The target was a site-specific integrase from Roseburia, or possibly one domain of it: MKLPNSYGSVIKLGGKRRKPYAVRISKLVEDDTGKVKRKYTYLAYFSKPEMAYTYLAEYNSGAVVPEHMKYSDSPTFAEMYEKWKKYRKSLKNQISDSTWRNYEIAFHHFSELHDRKFISIRTNDLQQCLNAYNHKSQTTISSMRAVLKAMYQYAKLNEYIDRDFTEGLVYEWTNSTE

The starting design was a 71-residue minibinder: DSPPMRLVMRMVEQFLNGKISARWLLRKLQRLNREIDFMPKERAALLMVIYNLEETLAEEDAARGLGPHHQ

Computed backbone of the complex, before any changes:
């Protein structure tokens, strides 16, 4: 099974610099004509390459967040869920009360993450929550997927995150209809 | 840094300065990763280097696979 999107990379910047080793992440973006371009986001700068690679490992584990993202200003997972719900209810096309009930149940399945700062949550954290419920039905897992995708799309649209950490998740369930 | 990690980082710096190839360094570091019992933080950094080299080589191989431009 492939790992999620690129872990990021380290490059050496040109010129005379005190901190020439930059850590950056990238993703491929597609314009309306189908051309694919690579977009970089620079996370941090270091004087030595080992410091840069150590930072990159810690970033991918969630132990650090980039300087331009203010950790103290990030909503928690639970606060982000409330923000997304408020946004979704402000739209013209409403979803049913039974669907909202399913989303609340799915949200509670992520209870270990509720008080975590949203910006610190990584794909592995989300995957662990999904794995705890992979003995459940497809409906259970599909509801969890729907909530995560909606929350992360909302968070990215509103610039709470630079990267959608749900893109590499694996969704598994148990078929017990027999 | 442990002595083997200092060696790794000297080679990584040479690579980042354009002095040695990604393919040569990848083979060297894969061997060291198998043979040396690095401390956990050191191994995490080494694995990031290896992943970066693999990405670099995959991009180089893809560029060769595209061949000359048709336009």
């Amino acid at each position: 099974m492939k790992l999620p999107n690129s872990y990021g990379s380290v490059i050496k910047l040109g010129g005379k610099r005190r901190k020439p080793y930059a850590v950056r992440i990238s993703k491929l973006v597609e314009d309306d004509t189908g051309k694919v371009k690579r977009k970089y986001t620079y996370l941090a700068y270091f004087s030595k390459p080992e410091m840069a690679y150590t930072y990159l490992a810690e970033y991918n584990s969630g132990a650090v967040v980039p300087e331009h993202m203010k950790y103290s200003d990030s909503p928690t997972f639970a606060e982000m869920y409330e923000k997304w719900k408020k946004y979704r209810k402000s739209l013209k096309n409403q979803i049913s009360d039974s669907t909202w009930r399913n989303y609340e149940i799915a949200f509670h399945h992520f209870s270990e993450l509720h008080d975590r700062k949203f910006i610190s949550i990584r794909t592995n954290d989300l995957q662990q929550c999904l794995n705890a419920y992979n003995h459940k039905s497809q409906t259970t897992i599909s509801s969890m997927r729907a909530v995560l995708k909606a929350m992360y799309q909302y968070a990215k649209l509103n610039e709470y995150i630079d990267r959608d950490f749900t893109e590499g998740l694996v969704y598994e369930w148990t078929n017990s209809t027999e | 840094d442990s002595p083997p990690m200092r060696l790794v980082m000297r080679m990584v710096e040479q690579f980042l300065n354009g002095k040695i190839s990604a393919r040569w360094l990848l083979r060297k570091l894969q061997r060291l990763n198998r043979e040396i019992d690095f401390m956990p933080k050191e191994r995490a950094a080494l694995l990031m280097v290896i992943y970066n080299l693999e990405e670099t080589l995959a991009e180089e191989d893809a560029a060769r696979g595209l061949g000359p431009h048709h336009q």

The site on the target combined a helical face, running from Pro49 and Glu50 through Tyr53 to Asn60, with strands carrying Ser9 to Lys12, Tyr21 and Arg38, and a loop carrying Ser6 and Tyr7. The binder met it mainly with helices 1 and 3. All structures and binding changes described here were computed predictions, not laboratory measurements.

The first mutant carried Asp1→Lys at the binder's N terminus, where the aspartate lay near the like charge of target Glu50. With this edit, the binder was predicted to grip the target about as tightly as the starting design did. The lysine formed a salt bridge with Glu50, but an ion pair on a mobile chain end may be worth little. The edit was not kept.

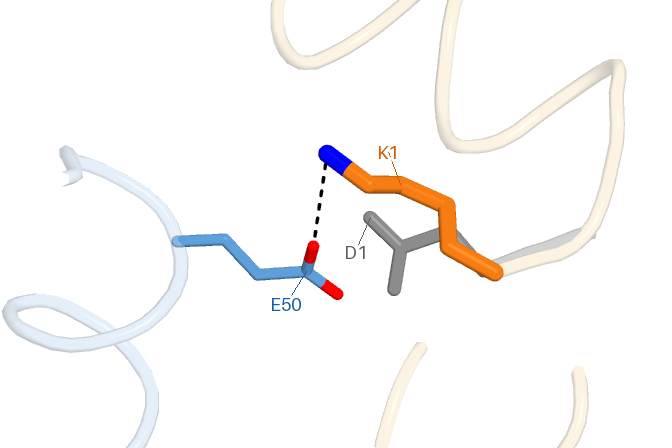
Asp1→Lys beside target Glu50, with the old side chain in gray, the new one in orange and the target's residue in blue. Only one of the repeated predictions is pictured each time, with dashes for its possible hydrogen bonds; only those that persist from model to model count as bonds in the text.

Ala45→Phe changed a helix 3 residue that rested against target Tyr53. The model suggested that this severely hindered recognition of the target, and alanine stayed. No reliable bound arrangement emerged, possibly because a phenyl ring could not fit where a methyl group had let the helices approach closely.

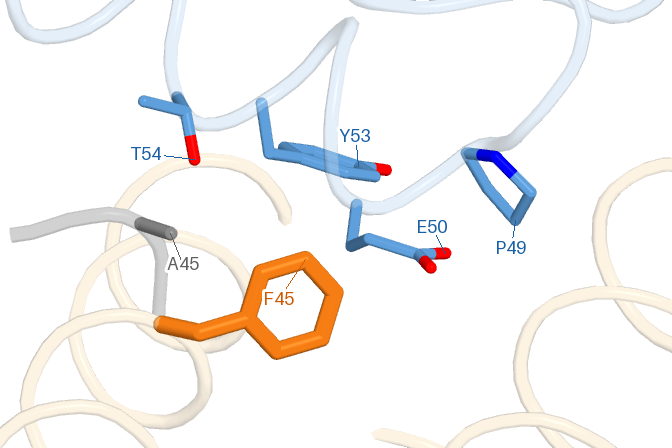
Ala45→Phe with target Pro49, Glu50, Tyr53 and Thr54.

The next mutant combined Leu16→Tyr, Met48→Trp, Asn52→Met and Glu55→Ser. The leucine had touched target Val10 and Tyr21, and the methionine target Tyr7, Leu56 and Ala57. The asparagine had hydrogen-bonded to the target backbone at Gly8 and Val10, and the glutamate to target Ser6. Together the edits badly compromised predicted affinity and were dropped. The binder could not be placed with confidence. Added bulk and lost hydrogen bonds were both plausible causes, but no single edit could be blamed.

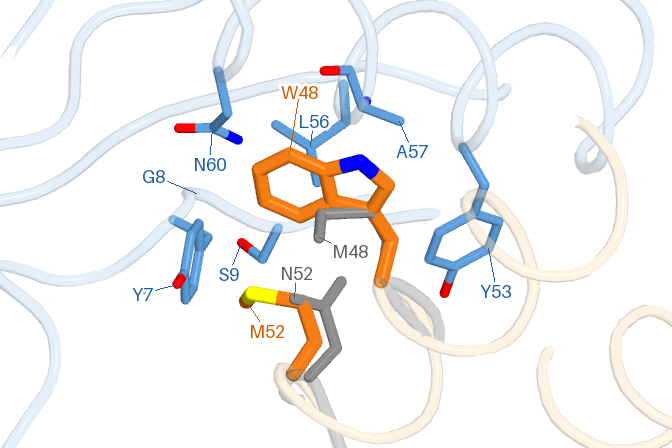
Met48→Trp and Asn52→Met laid onto the earlier design's pose, near target Tyr7, Ser9, Tyr53 and Leu56.

Lys41→Gln, Ala45→Phe, Met48→Val and Asn52→Asp all fell in helix 3. The lysine had no steady partner, while the other three residues met target Tyr53, the patch around Leu56 and the backbone around Ser9, respectively. Under these edits, computed affinity went down sharply, and none was retained. There was no dependable pose to inspect, although Ala45→Phe had produced a similar loss alone and may have been sufficient here.

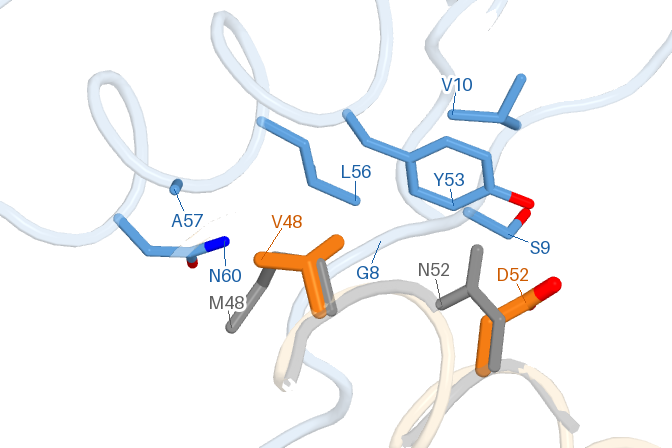
Asn52→Asp and Met48→Val overlaid on the earlier design's pose, with target Gly8, Val10, Tyr53 and Leu56.

Met5→Phe replaced a helix 1 side chain that lay against target Glu50. Compared with the starting design, it was predicted to enhance affinity, and this mutant became the best design so far. The ring itself only grazed Glu50, but binder Met9 and Glu13 gained contact with target Pro49, while binder Leu16 lost target Val10. The benefit may have come from a subtle reseating of helix 1.

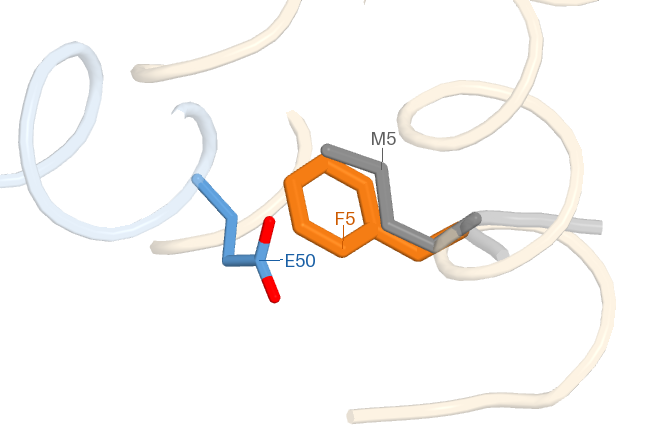
Met5→Phe next to target Glu50.

Tyr51→Leu was made on that background, where the helix 3 tyrosine touched target Leu3 and Tyr7 and hydrogen-bonded to the backbone of target Asn5. The binder was expected to hold the target about as tightly as the best design so far, and tyrosine stayed. Leucine kept only the Tyr7 contact, which suggested that the other interactions contributed little.

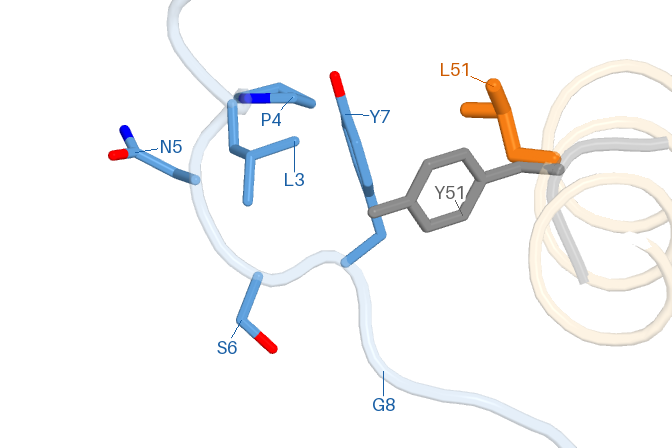
Tyr51→Leu alongside target residues Leu3 through Gly8.

Val12→Ala, Asn17→Asp, Asn52→Gln and Leu57→Val came together. The valine had touched target Tyr53, binder Asn17 had hydrogen-bonded to target Lys12, and binder Asn52 to the target backbone at Gly8 and Val10. The leucine had no lasting contact. The model suggested that the set enhanced recognition, and all four edits were carried forward.

Binder Asp17 now formed a salt bridge with target Lys12. Binder Gln52 gave up the Gly8 bond but kept the one to Val10, and both leaned on target Tyr53 and hydrogen-bonded to it. Binder Ala12 only brushed that ring, and Val57 stayed out of the interface. Binder Leu16 regained target Val10, while binder Met9 lost target Pro49. The charge pair and glutamine's longer reach were likely contributors, though neither was tested alone.

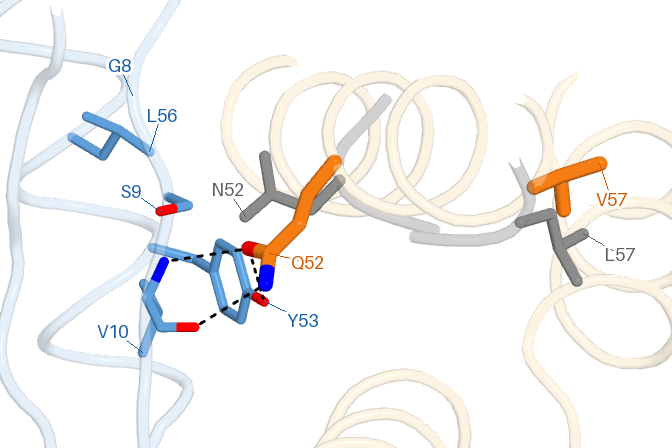
Asn52→Gln and Leu57→Val with target Gly8, Ser9, Val10, Tyr53 and Leu56.

Val49→Phe enlarged a helix 3 residue that sat against target Tyr53. The edit left predicted affinity about the same and was not adopted. Phenylalanine still met Tyr53, while binder Met48 picked up target Asn60 and binder Glu13 lost target Pro49. This position seemed to have room for a ring without profiting from it.

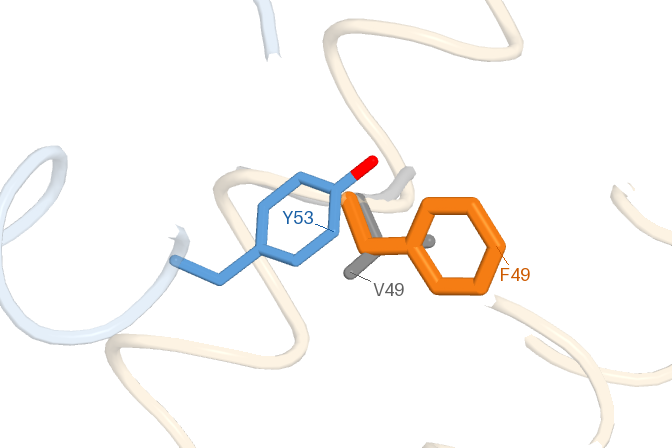
Val49→Phe beside target Tyr53.

Leu16→Tyr was then made alone, at the helix 1 position that contacted target Val10 and Tyr21. Under this edit, modelled affinity went down, so leucine remained. The tyrosine reached target Ile11 and Lys12 as well, and hydrogen-bonded to target Tyr53 and the Val10 backbone. However, the binder shifted and its Glu13 lost the hydrogen bond to target Tyr21. The new contacts apparently did not repay the cost of accommodating the ring.

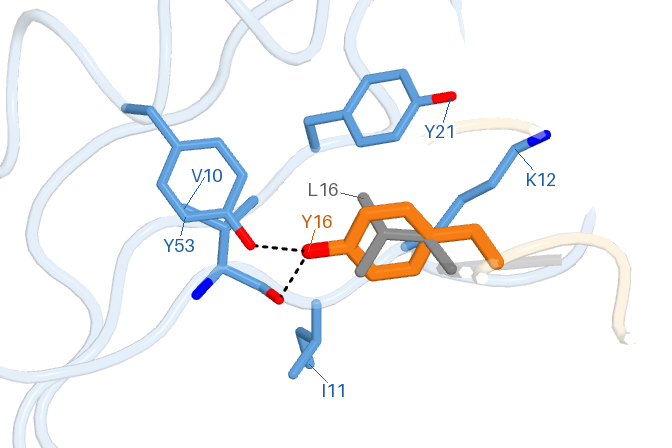
Leu16→Tyr with the old binder laid onto the new pose, among target Val10, Ile11, Lys12, Tyr21 and Tyr53.

Gln52→Asp changed the residue that lay over target Ser9 and hydrogen-bonded to target Tyr53 and the Val10 backbone. Compared with the best design so far, it was predicted to reduce affinity and was set aside. Aspartate made the same contacts, so these did not explain the loss. One possibility was that a charged group cost more than a neutral amide to pull out of water.

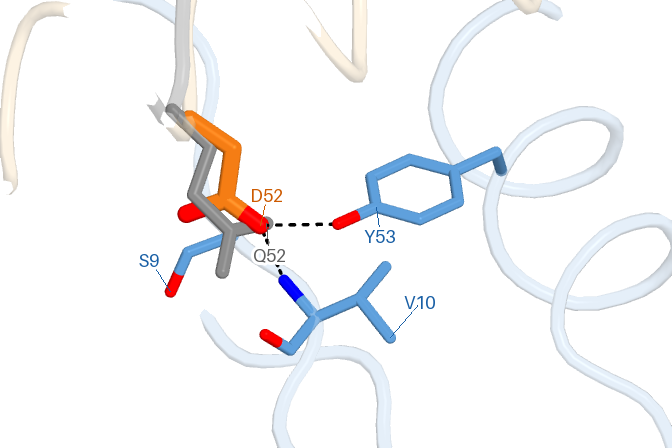
Gln52→Asp with target Ser9, Val10 and Tyr53.

Met9→Tyr altered a helix 1 residue lying across target Glu50 and Tyr53. Once the edit was made, the binder was predicted to grip the target far more loosely, and methionine was retained. Tyrosine touched the same two residues, leaving no obvious cause in the contacts. A flexible side chain may have followed this surface better than a rigid ring could.

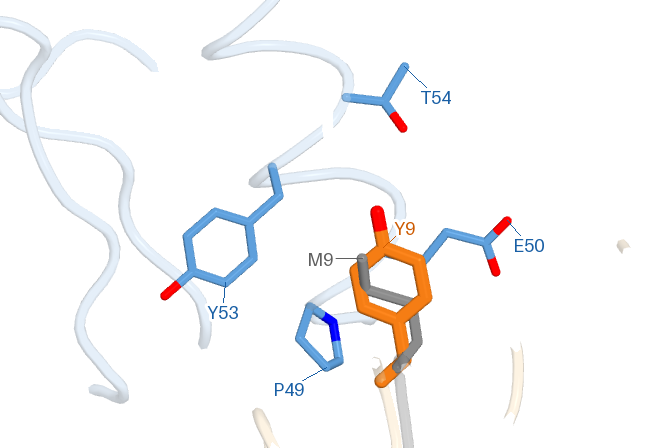
Met9→Tyr near target Pro49, Glu50, Tyr53 and Thr54.

Another mutant joined Glu13→Gln, Leu16→Lys, Ala44→Val and Val49→Ala. On the target, the glutamate had engaged Tyr21 and Pro49, the leucine Val10 and Tyr21, and the valine Tyr53, while the alanine just reached Ala57. The model suggested that recognition was greatly hindered, and the edits were discarded. No trustworthy pose was found. Placing a charge on a hydrophobic patch and thinning the cover over Tyr53 were reasonable suspects, but could not be separated.

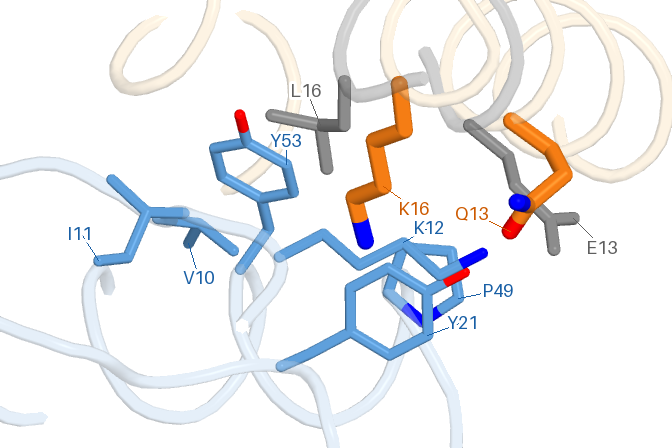
Leu16→Lys and Glu13→Gln laid onto the earlier design's pose, near target Val10, Tyr21 and Pro49.

Glu13→Ile, Leu16→Trp, Val49→Ile and Gln52→Asn changed two helix 1 partners of target Tyr21 and two helix 3 partners of target Tyr53. The combination heavily compromised predicted affinity and was not kept. Binder Ile13 made no steady contact, Trp16 extended to target Pro49, and Ile49 stayed on Tyr53. Binder Asn52 returned to the Gly8 and Val10 backbone, and binder Met9 traded Tyr53 for Pro49. Losing the hydrogen bonds to both target tyrosines may have contributed.

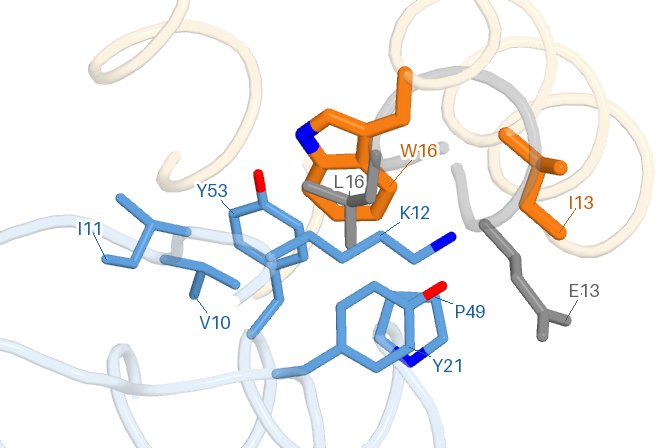
Leu16→Trp and Glu13→Ile with target Val10, Lys12, Tyr21 and Pro49.

Asp1→Pro, Met9→Ala, Glu13→Thr and Met48→Ile followed. In that order, the original residues had been near target Glu50, against Glu50 and Tyr53, engaged with Tyr21 and Pro49, and resting on Leu56 and Ala57. Under these edits, computed affinity fell steeply, and the best design so far stood. The model settled on no convincing complex. Shortening several interface side chains at once may have removed too much contact.

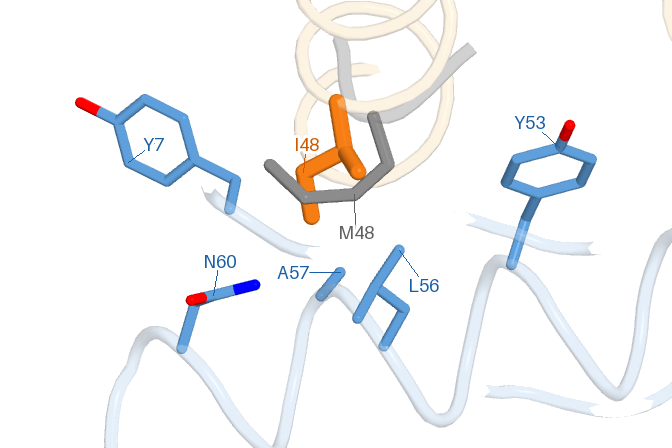
Met48→Ile overlaid on the earlier design's pose, with target Tyr7, Tyr53, Leu56, Ala57 and Asn60.

Asp1→Ser replaced the terminal aspartate, which still sat near the negative charge of target Glu50. Compared with the best design so far, it was predicted to enhance affinity and was carried forward. Serine made only glancing contact with Glu50. Relief of repulsion was plausible but incomplete as a reason, since lysine had also removed that charge, on an earlier background, without a gain. A small neutral residue may simply have suited this end better.

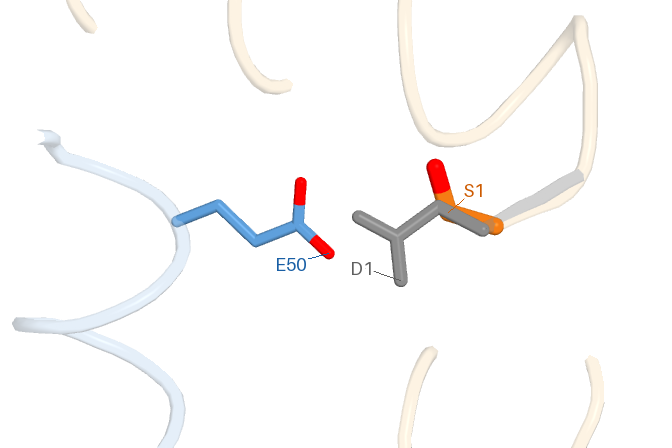
Asp1→Ser beside target Glu50.

Ala45→His revisited the helix 3 alanine facing target Tyr53. With this edit, the binder was expected to hold the target much more loosely, and alanine again stayed. As with phenylalanine, no reliable pose emerged. Two rings of different polarity giving the same result pointed to a lack of space.

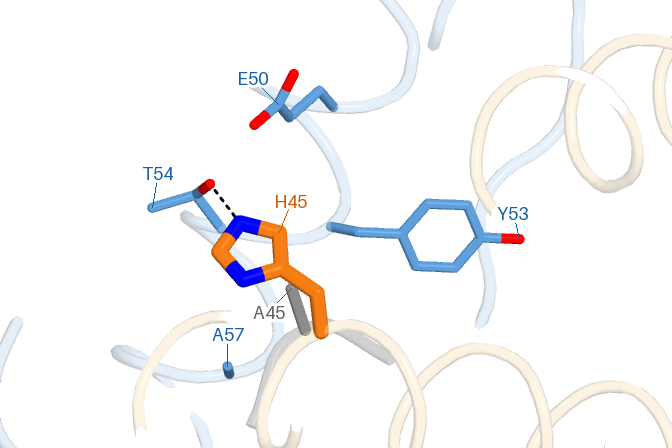
Ala45→His with target Glu50, Tyr53, Thr54 and Ala57.

Tyr51→Asn changed a residue whose only partner by then was target Tyr7. The model suggested that recognition was essentially unaffected, and the edit was not adopted. Asparagine still touched Tyr7, although binder Glu55 lost its salt bridge with target Arg38. Taken with the leucine mutant, this implied that the position did not need an aromatic ring.

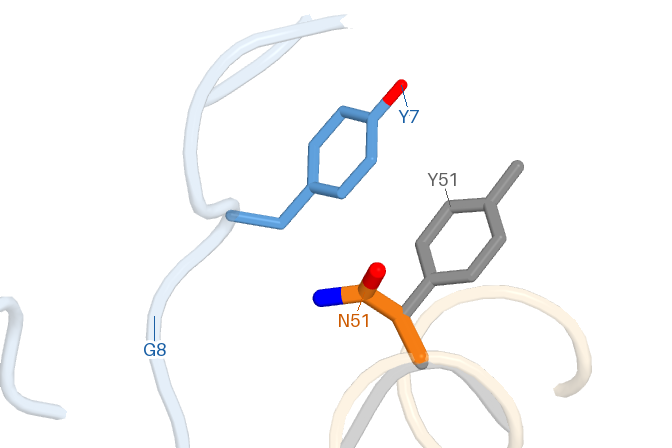
Tyr51→Asn next to target Tyr7 and Gly8.

Ser1→His, Leu16→Tyr, Gln52→Tyr and Glu55→Thr were made together. On the target, the serine had skimmed Glu50, the leucine had met Val10 and Tyr21, the glutamine had bonded to Val10 and Tyr53, and the glutamate had paired with Arg38. The set severely compromised predicted affinity and was dropped. The binder's placement was too uncertain to yield contacts. Leu16→Tyr had been unfavorable alone, and a second ring nearby may have added crowding.

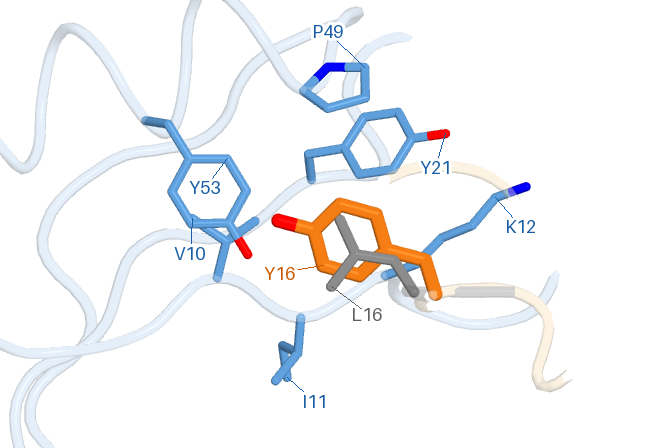
Leu16→Tyr laid onto the earlier design's pose, among target Val10, Lys12, Tyr21 and Tyr53.

The best design overall carried Asp1→Ser, Met5→Phe, Val12→Ala, Asn17→Asp, Asn52→Gln and Leu57→Val. Its interface was modelled with confidence, and it was predicted to bind far better than the starting design.

Its sequence was: SSPPFRLVMRMAEQFLDGKISARWLLRKLQRLNREIDFMPKERAALLMVIYQLEETVAEEDAARGLGPHHQ

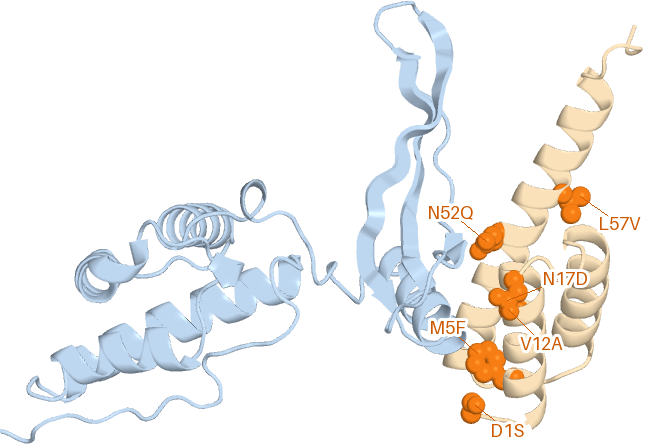
The whole final complex, with the target in pale blue, the binder in pale orange and the side chains that differ from the start as orange spheres.

The predictions favored a binder that surrounded target Tyr53 with closely fitting side chains: a flexible methionine at binder position 9, a small alanine at 45, and a hydrophobic residue at 49, where valine and phenylalanine both served. At 52 they preferred neutral glutamine to aspartate for linking Tyr53 to the target's Val10 backbone. Around this center, binder Leu16 covered target Val10 and Tyr21, binder Glu13 hydrogen-bonded to Tyr21, and binder Met48 lay on target Tyr7, Leu56 and Ala57. Positions 13 and 48 were changed only in combinations, so their requirements were less certain.

At the edges, the favored design set Asp17 against target Lys12, and Glu55 and Glu59 against target Arg38, although these pairs were never tested individually. Serine at binder position 1 and phenylalanine at 5 each improved predicted binding near target Glu50, and position 51 was permissive. The predictions argued against rings at binder position 45, tyrosine at 9 or 16, and a negative charge at 52, even where the new side chain kept or extended the old contacts.